Q: The target is a putative PIN family toxin component of a toxin-antitoxin system from an unclassified Runella, possibly just one domain: MIRVIIDPNLIASVLIGGITRERFVELTYHLDTIEFLYCDQLIKEIRSFPRKNYFKTKGVDAASVKTFLGYFQGFAVKVIVTSQVKIGRDRNDHYLLSLARDGRATYLITGDPDLLQLQNYATTEIVSMKKFIDILEEIW

The starting minibinder is: MSEREEYAINLRLWLIIQGLKNGNMSEREREIYLKELKKLKKIFPDTFKKFFDYFFDDDDDDEDDEQ

The two are predicted to dock like this:
Amino acid sequence: MIRVIIDPNLIASVLIGGITRERFVELTYHLDTIEFLYCDQLIKEIRSFPRKNYFKTKGVDAASVKTFLGYFQGFAVKVIVTSQVKIGRDRNDHYLLSLARDGRATYLITGDPDLLQLQNYATTEIVSMKKFIDILEEIW
Amino acid sequence: MSEREEYAINLRLWLIIQGLKNGNMSEREREIYLKELKKLKKIFPDTFKKFFDYFFDDDDDDEDDEQ
């Protein structure tokens, strides 16, 4: 199994639509190969999107988030995160890196330049959505 | 079909329908999604029917305590 984490901001893009939604829909055909990971903090962040005006004006409302999470948590795997990771001088906790370490993620899919410039963390490769699709197309 | 697969099919259907309803979709994207709906209806007819009954049935024709 290829264990993957998808950055909540990409989940917001899935809910808004466009190429990110198309790419995510494609990934759902490969759950015999791909295992999505989540933790409580990832779910909490996604639940916060409807309160932010930017996402609200893009159609990311509470009902849409509830429906998405209800289905997503039905096929994704919950990880209990116990490690704490802090990267760089930004003083941000990067719970996605803690999730990657504790969940033994193969890939972390993100658009965050600060994470992408790391290229990897522990055994996890950090990639864009486009790069991840390209990697899978080479395997399949 | 596993319960996990059913959740994934439902999410796929829901995402496709959200895109088709919102009209923010390119012609290419719309053609892909309509083809996907036809495929899912053919391969997973019971899941497809349950999804559409749930989201497009205005009368809650519920069995007791079923959500």

Where do they meet?

A: Binder helix 1 lies across a largely hydrophobic, helical patch including target F24, V25, F68, Y71 and F75, while helix 2 reaches target Y29. Nothing here is assayed; all structures and binding effects are model predictions.

Q: The first step changes the binder's R to I at position 4, N to K at position 10 and L to Y at position 11. Does that favour or disfavour binding?

A: It is predicted to disfavour binding. I4 and K10 keep their packing, but R4's hydrogen bond to the target L31 backbone goes. L11 touches target F24, F68, Y71, F72 and F75, whereas Y11 keeps only F68 and Y71, suggesting tyrosine fits this aromatic pocket poorly.

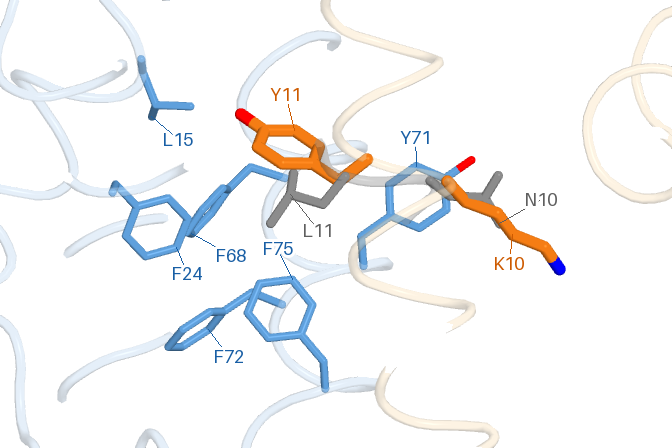
L to Y at position 11 and N to K at position 10 near target F68 and Y71, with old side chains gray, new ones orange and target residues blue. In every panel, a dashed line is a polar contact in that particular model; a bond that most other predictions lack is treated as absent in the text.

Q: Would R to K at position 28, E to D at position 29 and F to Y at position 51 outcompete the parent sequence?

A: Plausibly not; they look evenly matched in the model, so the parent stays. These conservative changes are peripheral: K28 and Y51 make no lasting contact, and D29 sits near the like-charged target E22.

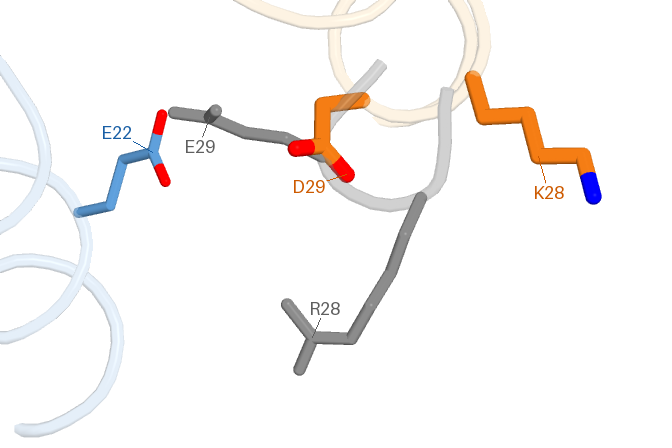
E to D at position 29 and R to K at position 28 near target E22, with the old binder overlaid on the new pose.

Q: How's binding affected by Y to Q at position 7, L to I at position 11 and R to E at position 28?

A: It isn't, really, in the prediction, and none is kept. Q7 loses tyrosine's contacts with target Y71 and F75, but I11 retains all of leucine's, so a similarly sized aliphatic residue seems tolerated.

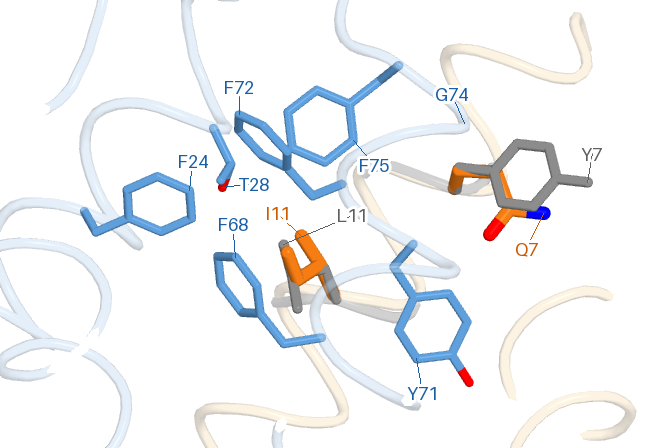
L to I at position 11 and Y to Q at position 7 near target F24, Y71 and F75.

Q: Do N to Y at position 10, R to L at position 12 and G to Y at position 19 favour binding?

A: They strongly disfavour predicted binding, leaving no reliable pose. Leucine cannot reproduce R12's hydrogen bonds to target T28, and Y19 might crowd target R21, but the cause is unresolved.

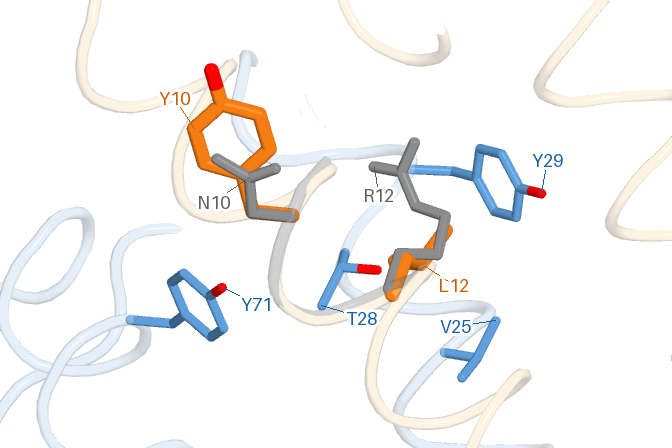
R to L at position 12 and N to Y at position 10 near target T28 and Y71.

Q: Would R to V at position 12, E to I at position 36 and K to D at position 39 outcompete the parent?

A: Yes, the model suggests so, and this becomes the parent sequence. V12 rests against target V25 and T28, and I36 against target Y29, both without the former hydrogen bonds. Binder A8 also gains target L31. Compact nonpolar groups may suit this patch, though no change is isolated.

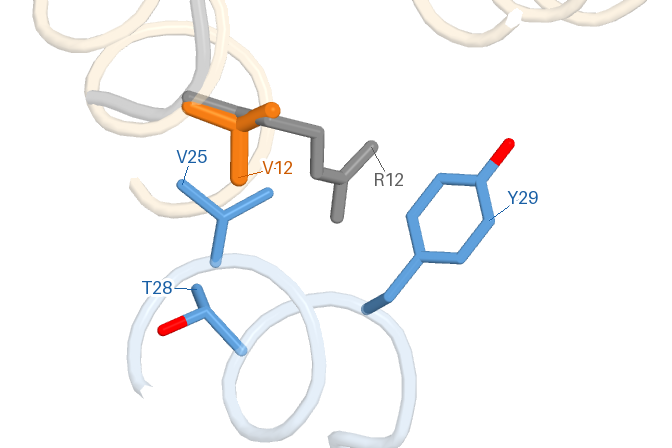
R to V at position 12 near target V25, T28 and Y29.

Q: How's binding affected by L to W at position 11, G to N at position 19 and E to I at position 29?

A: Very negatively, says the model, which cannot place the binder confidently. Tryptophan may overfill L11's pocket between target F24, F68, Y71 and F75.

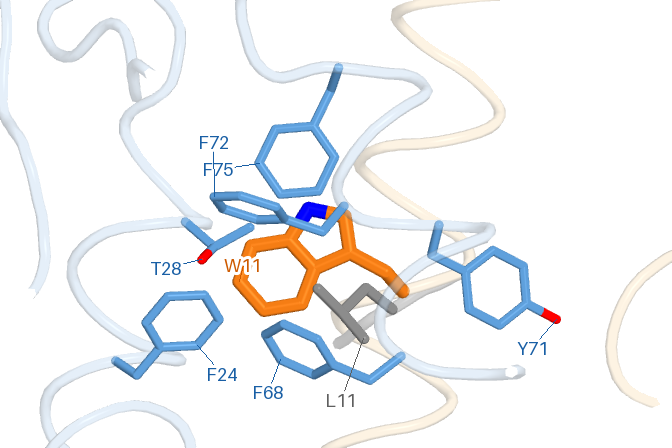
L to W at position 11 near target F24, F68 and F75, overlaid on the earlier pose.

Q: Do A to L at position 8, W to S at position 14 and F to M at position 51 favour binding?

A: They are predicted to disfavour it greatly, with no dependable pose. Serine probably cannot cover W14's footprint on target L15, S64, T67, F68 and Y71, and leucine may be cramped where A8 meets target L31 and F75.

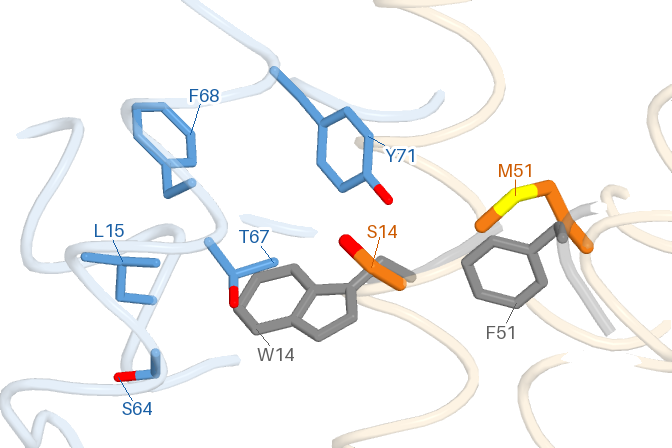
W to S at position 14 and F to M at position 51 near target T67, F68 and Y71.

Q: Would L to A at position 11, W to L at position 14 and Y to R at position 33 outcompete the parent?

A: No, it is expected to lose badly, and its placement is uncertain. Both side chains covering target F68 and Y71 shrink, plausibly hollowing out the interface. Binder Y33's ring, beside target R21 and E22, goes too.

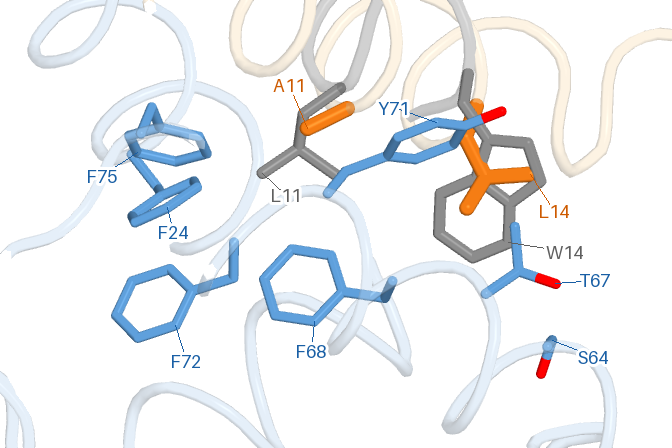
W to L at position 14 and L to A at position 11 near target F68 and Y71.

Q: How's binding affected by N to Y at position 10, L to D at position 15 and Q to E at position 18?

A: Very negatively in the prediction, and no convincing complex emerges. Binder L15 nestles among target V14, R21, F24 and V25, where burying aspartate's charge would probably be costly.

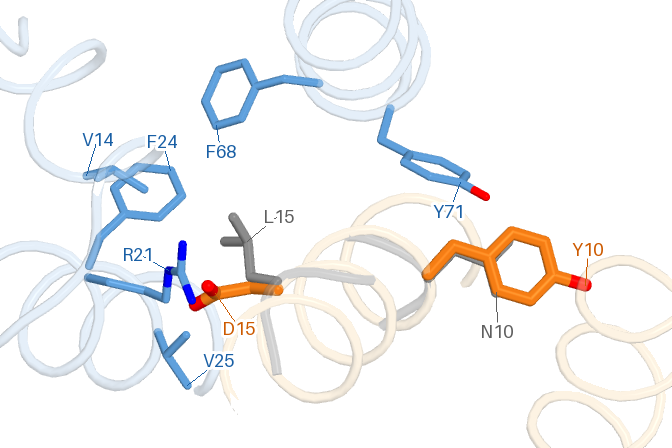
L to D at position 15 and N to Y at position 10 near target V14, F24 and Y71, overlaid on the earlier pose.

Q: Do Y to Q at position 7, I to L at position 32 and F to K at position 55 favour or disfavour binding?

A: Neither, as modelled, so the parent stands. Q7 loses target Y71 but keeps G74 and F75, while binder L32 and E29 settle against target E22. The ring at position 7 again looks dispensable.

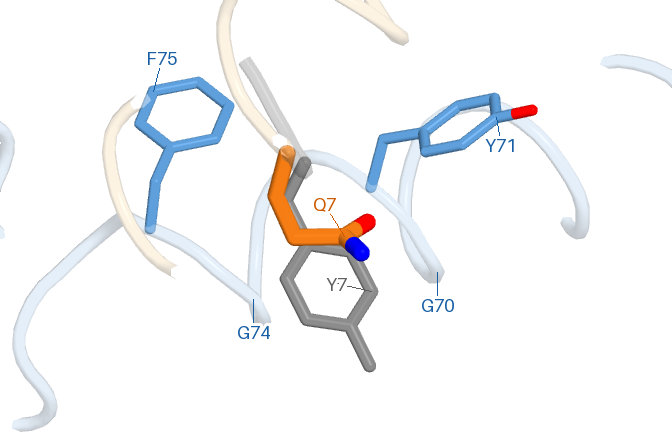
Y to Q at position 7 near target Y71, G74 and F75.

Q: Would Y to H at position 7, W to F at position 14 and R to K at position 30 outcompete the parent?

A: No, it is predicted to lose. H7 keeps tyrosine's partners and K30 stays off the target. The smaller F14 no longer reaches target L15, while binder Q18 gains a hydrogen bond to target S64. These contacts do not clearly explain the loss.

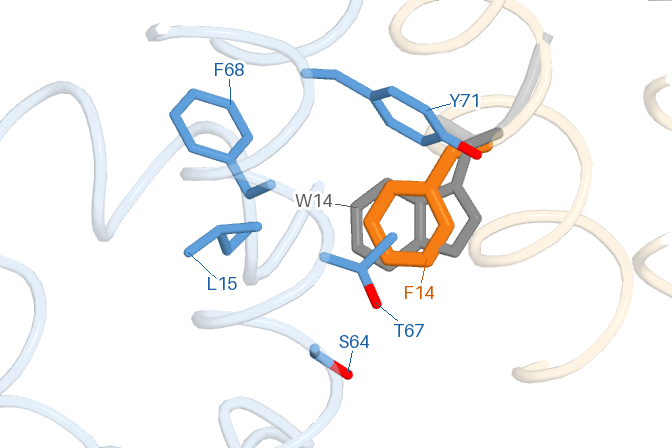
W to F at position 14 near target L15, S64 and F68.

Q: How's binding affected by R to K at position 4, I to K at position 32 and K to R at position 41?

A: Hardly at all, by prediction, so none carries forward. K4 touches target F75 as arginine does. K32 adds salt bridges to target E22 and E26, but exposed ion pairs often gain little because water competes.

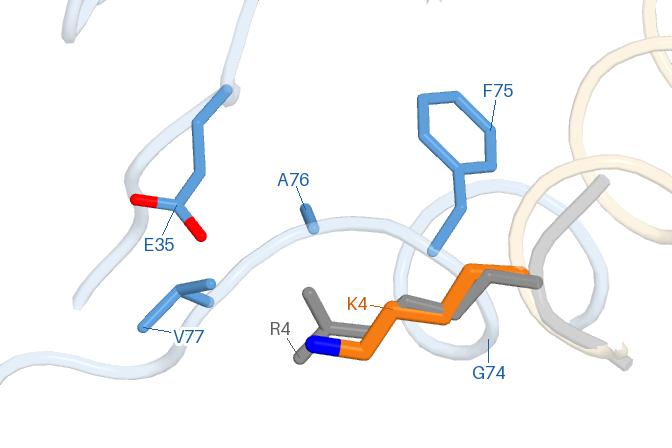
R to K at position 4 near target F75 and V77.

Q: Do R to I at position 4, L to Y at position 15 and R to H at position 28 favour binding?

A: They heavily disfavour modelled binding, and the binder finds no trustworthy placement. Tyrosine may be too bulky for leucine's niche among target V14, F24 and V25. Histidine is also unlikely to replace the salt bridge that binder R28 makes with target E22 in this parent.

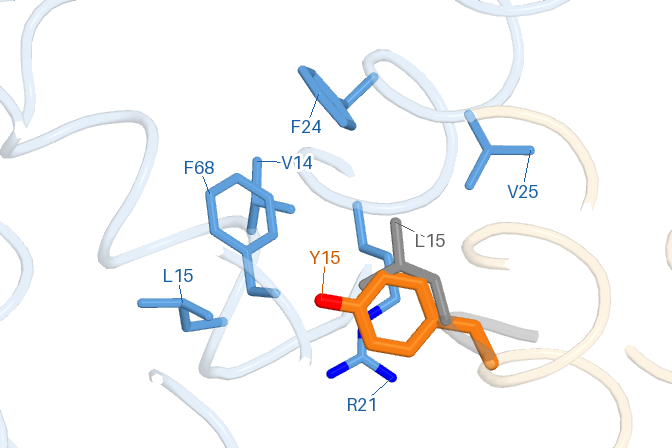
L to Y at position 15 near target V14, R21, F24 and V25.

Q: Would Y to F at position 7, L to M at position 11 and L to M at position 15 outcompete the parent sequence?

A: No, in the prediction it would plausibly lose. F7 and M11 keep their predecessors' partners, but M15 stops packing against target R21 and V25, although its backbone still hydrogen-bonds to R21. Branched leucine may fill that space better than slender, flexible methionine.

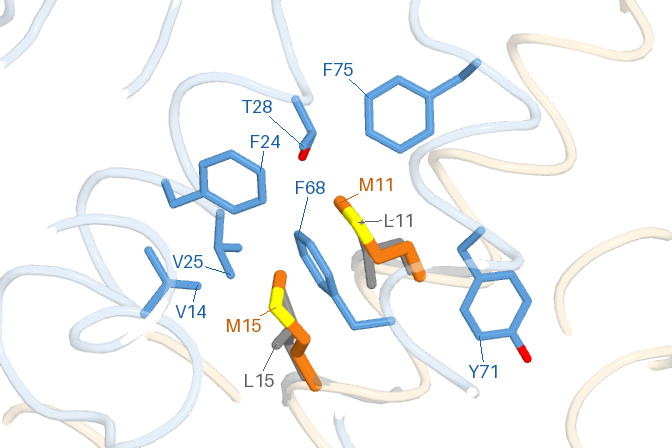
L to M at positions 11 and 15 near target V14, F24, V25 and F68.

Q: How's binding affected by R to K at position 4, Q to K at position 18 and L to I at position 40?

A: Positively, in the model, and all three enter the parent sequence. Where Q18 only grazes target R21, K18 lies along it and hydrogen-bonds to target S64 and the G59 backbone. Lysine's reach may help, since K4 keeps the same contact and I40 merely brushes target T28. However, binder D39 also settles against target Y29, and no change is tested alone.

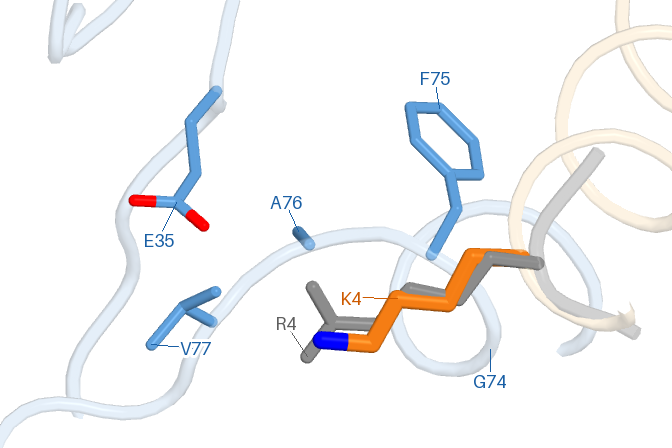
R to K at position 4 near target F75 and V77.

Q: Do W to F at position 14, G to S at position 19 and E to Q at position 29 favour binding?

A: They are predicted to favour it, and the parent sequence takes all three. S19 hydrogen-bonds to target R21. Q29, on helix 2, removes a negative charge near target E22 and hydrogen-bonds to both that residue and the target G18 backbone. F14 keeps only target S64 and T67, so the new polar contacts may outweigh reduced packing. Phenylalanine here also appears in a losing step, leaving its own effect unclear.

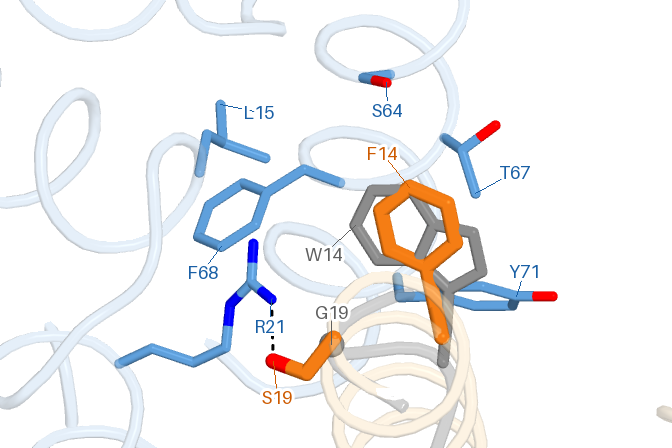
W to F at position 14 and G to S at position 19 near target R21, S64 and T67.

Q: Would L to M at position 15, S to K at position 19 and F to L at position 55 outcompete the parent?

A: No, it is expected to fall far behind, without a credible pose. Methionine again replaces the well-seated binder L15, and K19 swaps serine's hydrogen bond for a positive charge that may repel target R21. Binder F55 only skims target T67 and Y71, so it seems a less likely cause.

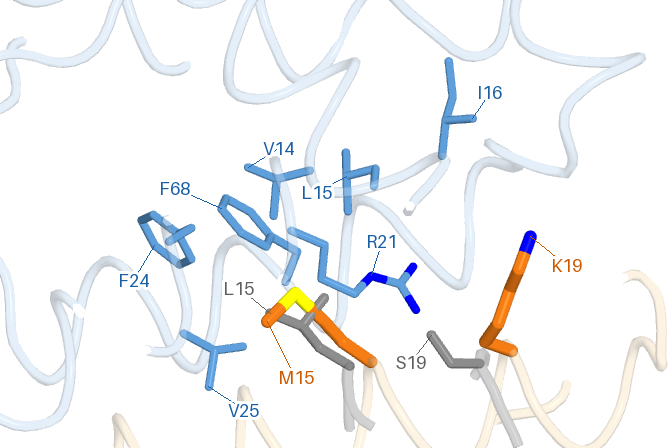
L to M at position 15 and S to K at position 19 near target V14, R21 and F24.

Q: How's binding affected by L to F at position 11, K to H at position 18 and Y to D at position 33?

A: Very negatively, as computed, and the binder shifts on the target. F11 loses target F72 and F75, H18 lacks lysine's hydrogen bonds, and binder L15 comes away from target V14 and F24. D33 trades tyrosine's hold on target E22 for a salt bridge to target R21, apparently too little to offset a disturbed core.

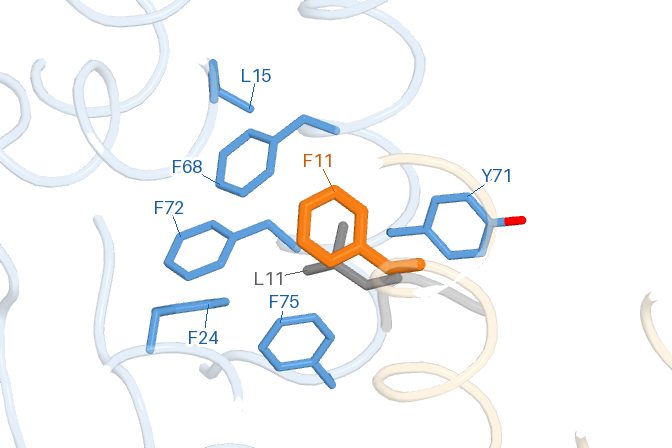
L to F at position 11 near target F24, F68, F72 and F75.

Q: Do N to M at position 10, V to H at position 12 and Y to K at position 33 favour or disfavour binding?

A: They disfavour it in the prediction. M10 still meets target Y71, and H12 exchanges target T28 for a hydrogen bond to target Y29. K33, however, scarcely reaches target E22, and binder L15, R28 and Q29 lose polar links to target R21, E22 and G18 respectively. Y33 may help organise that edge.

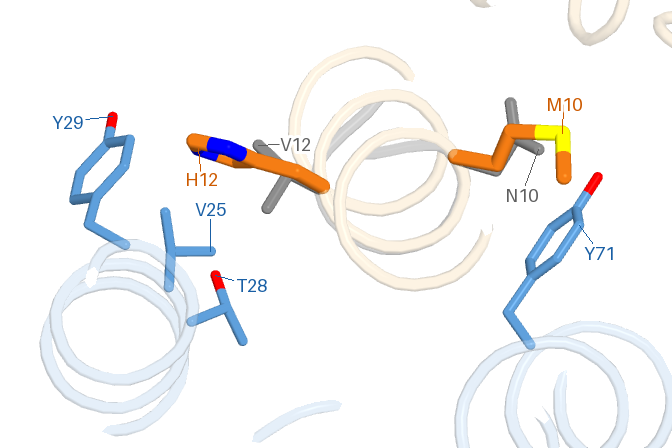
V to H at position 12 and N to M at position 10 near target V25, Y29 and Y71.

Q: Which design comes out best?

A: The parent sequence carrying K4, V12, F14, K18, S19, Q29, I36, D39 and I40. It has a confidently modelled interface and is predicted to bind far better than the start: MSEKEEYAINLVLFLIIKSLKNGNMSERQREIYLKILKDIKKIFPDTFKKFFDYFFDDDDDDEDDEQ

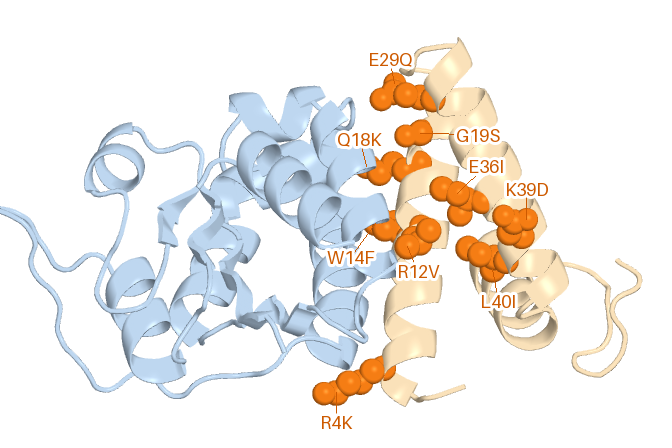
The whole final complex, with the target pale blue, the binder pale orange and side chains that differ from the start as orange spheres.

Q: So what does this target want from a binder?

A: The predictions favour a closely fitted hydrophobic core on helix 1, though every step bundles changes, so individual roles are inferred. Binder position 11 suits leucine or isoleucine in the target's aromatic pocket, position 15 suits leucine, and position 14 suits an aromatic ring. Valine at 12 and isoleucine at 36 cover target V25, T28 and Y29.

Around that core, they favour hydrogen bonds: binder K18 to target G59 and S64, S19 to target R21, and Q29 and Y33 to target E22. Positions 7 and 32 look more forgiving. The predictions argue against aromatics or alanine at 11, serine or leucine at 14, aspartate, tyrosine or methionine at 15, side chains larger than serine at 19, and a charged residue in place of Y33.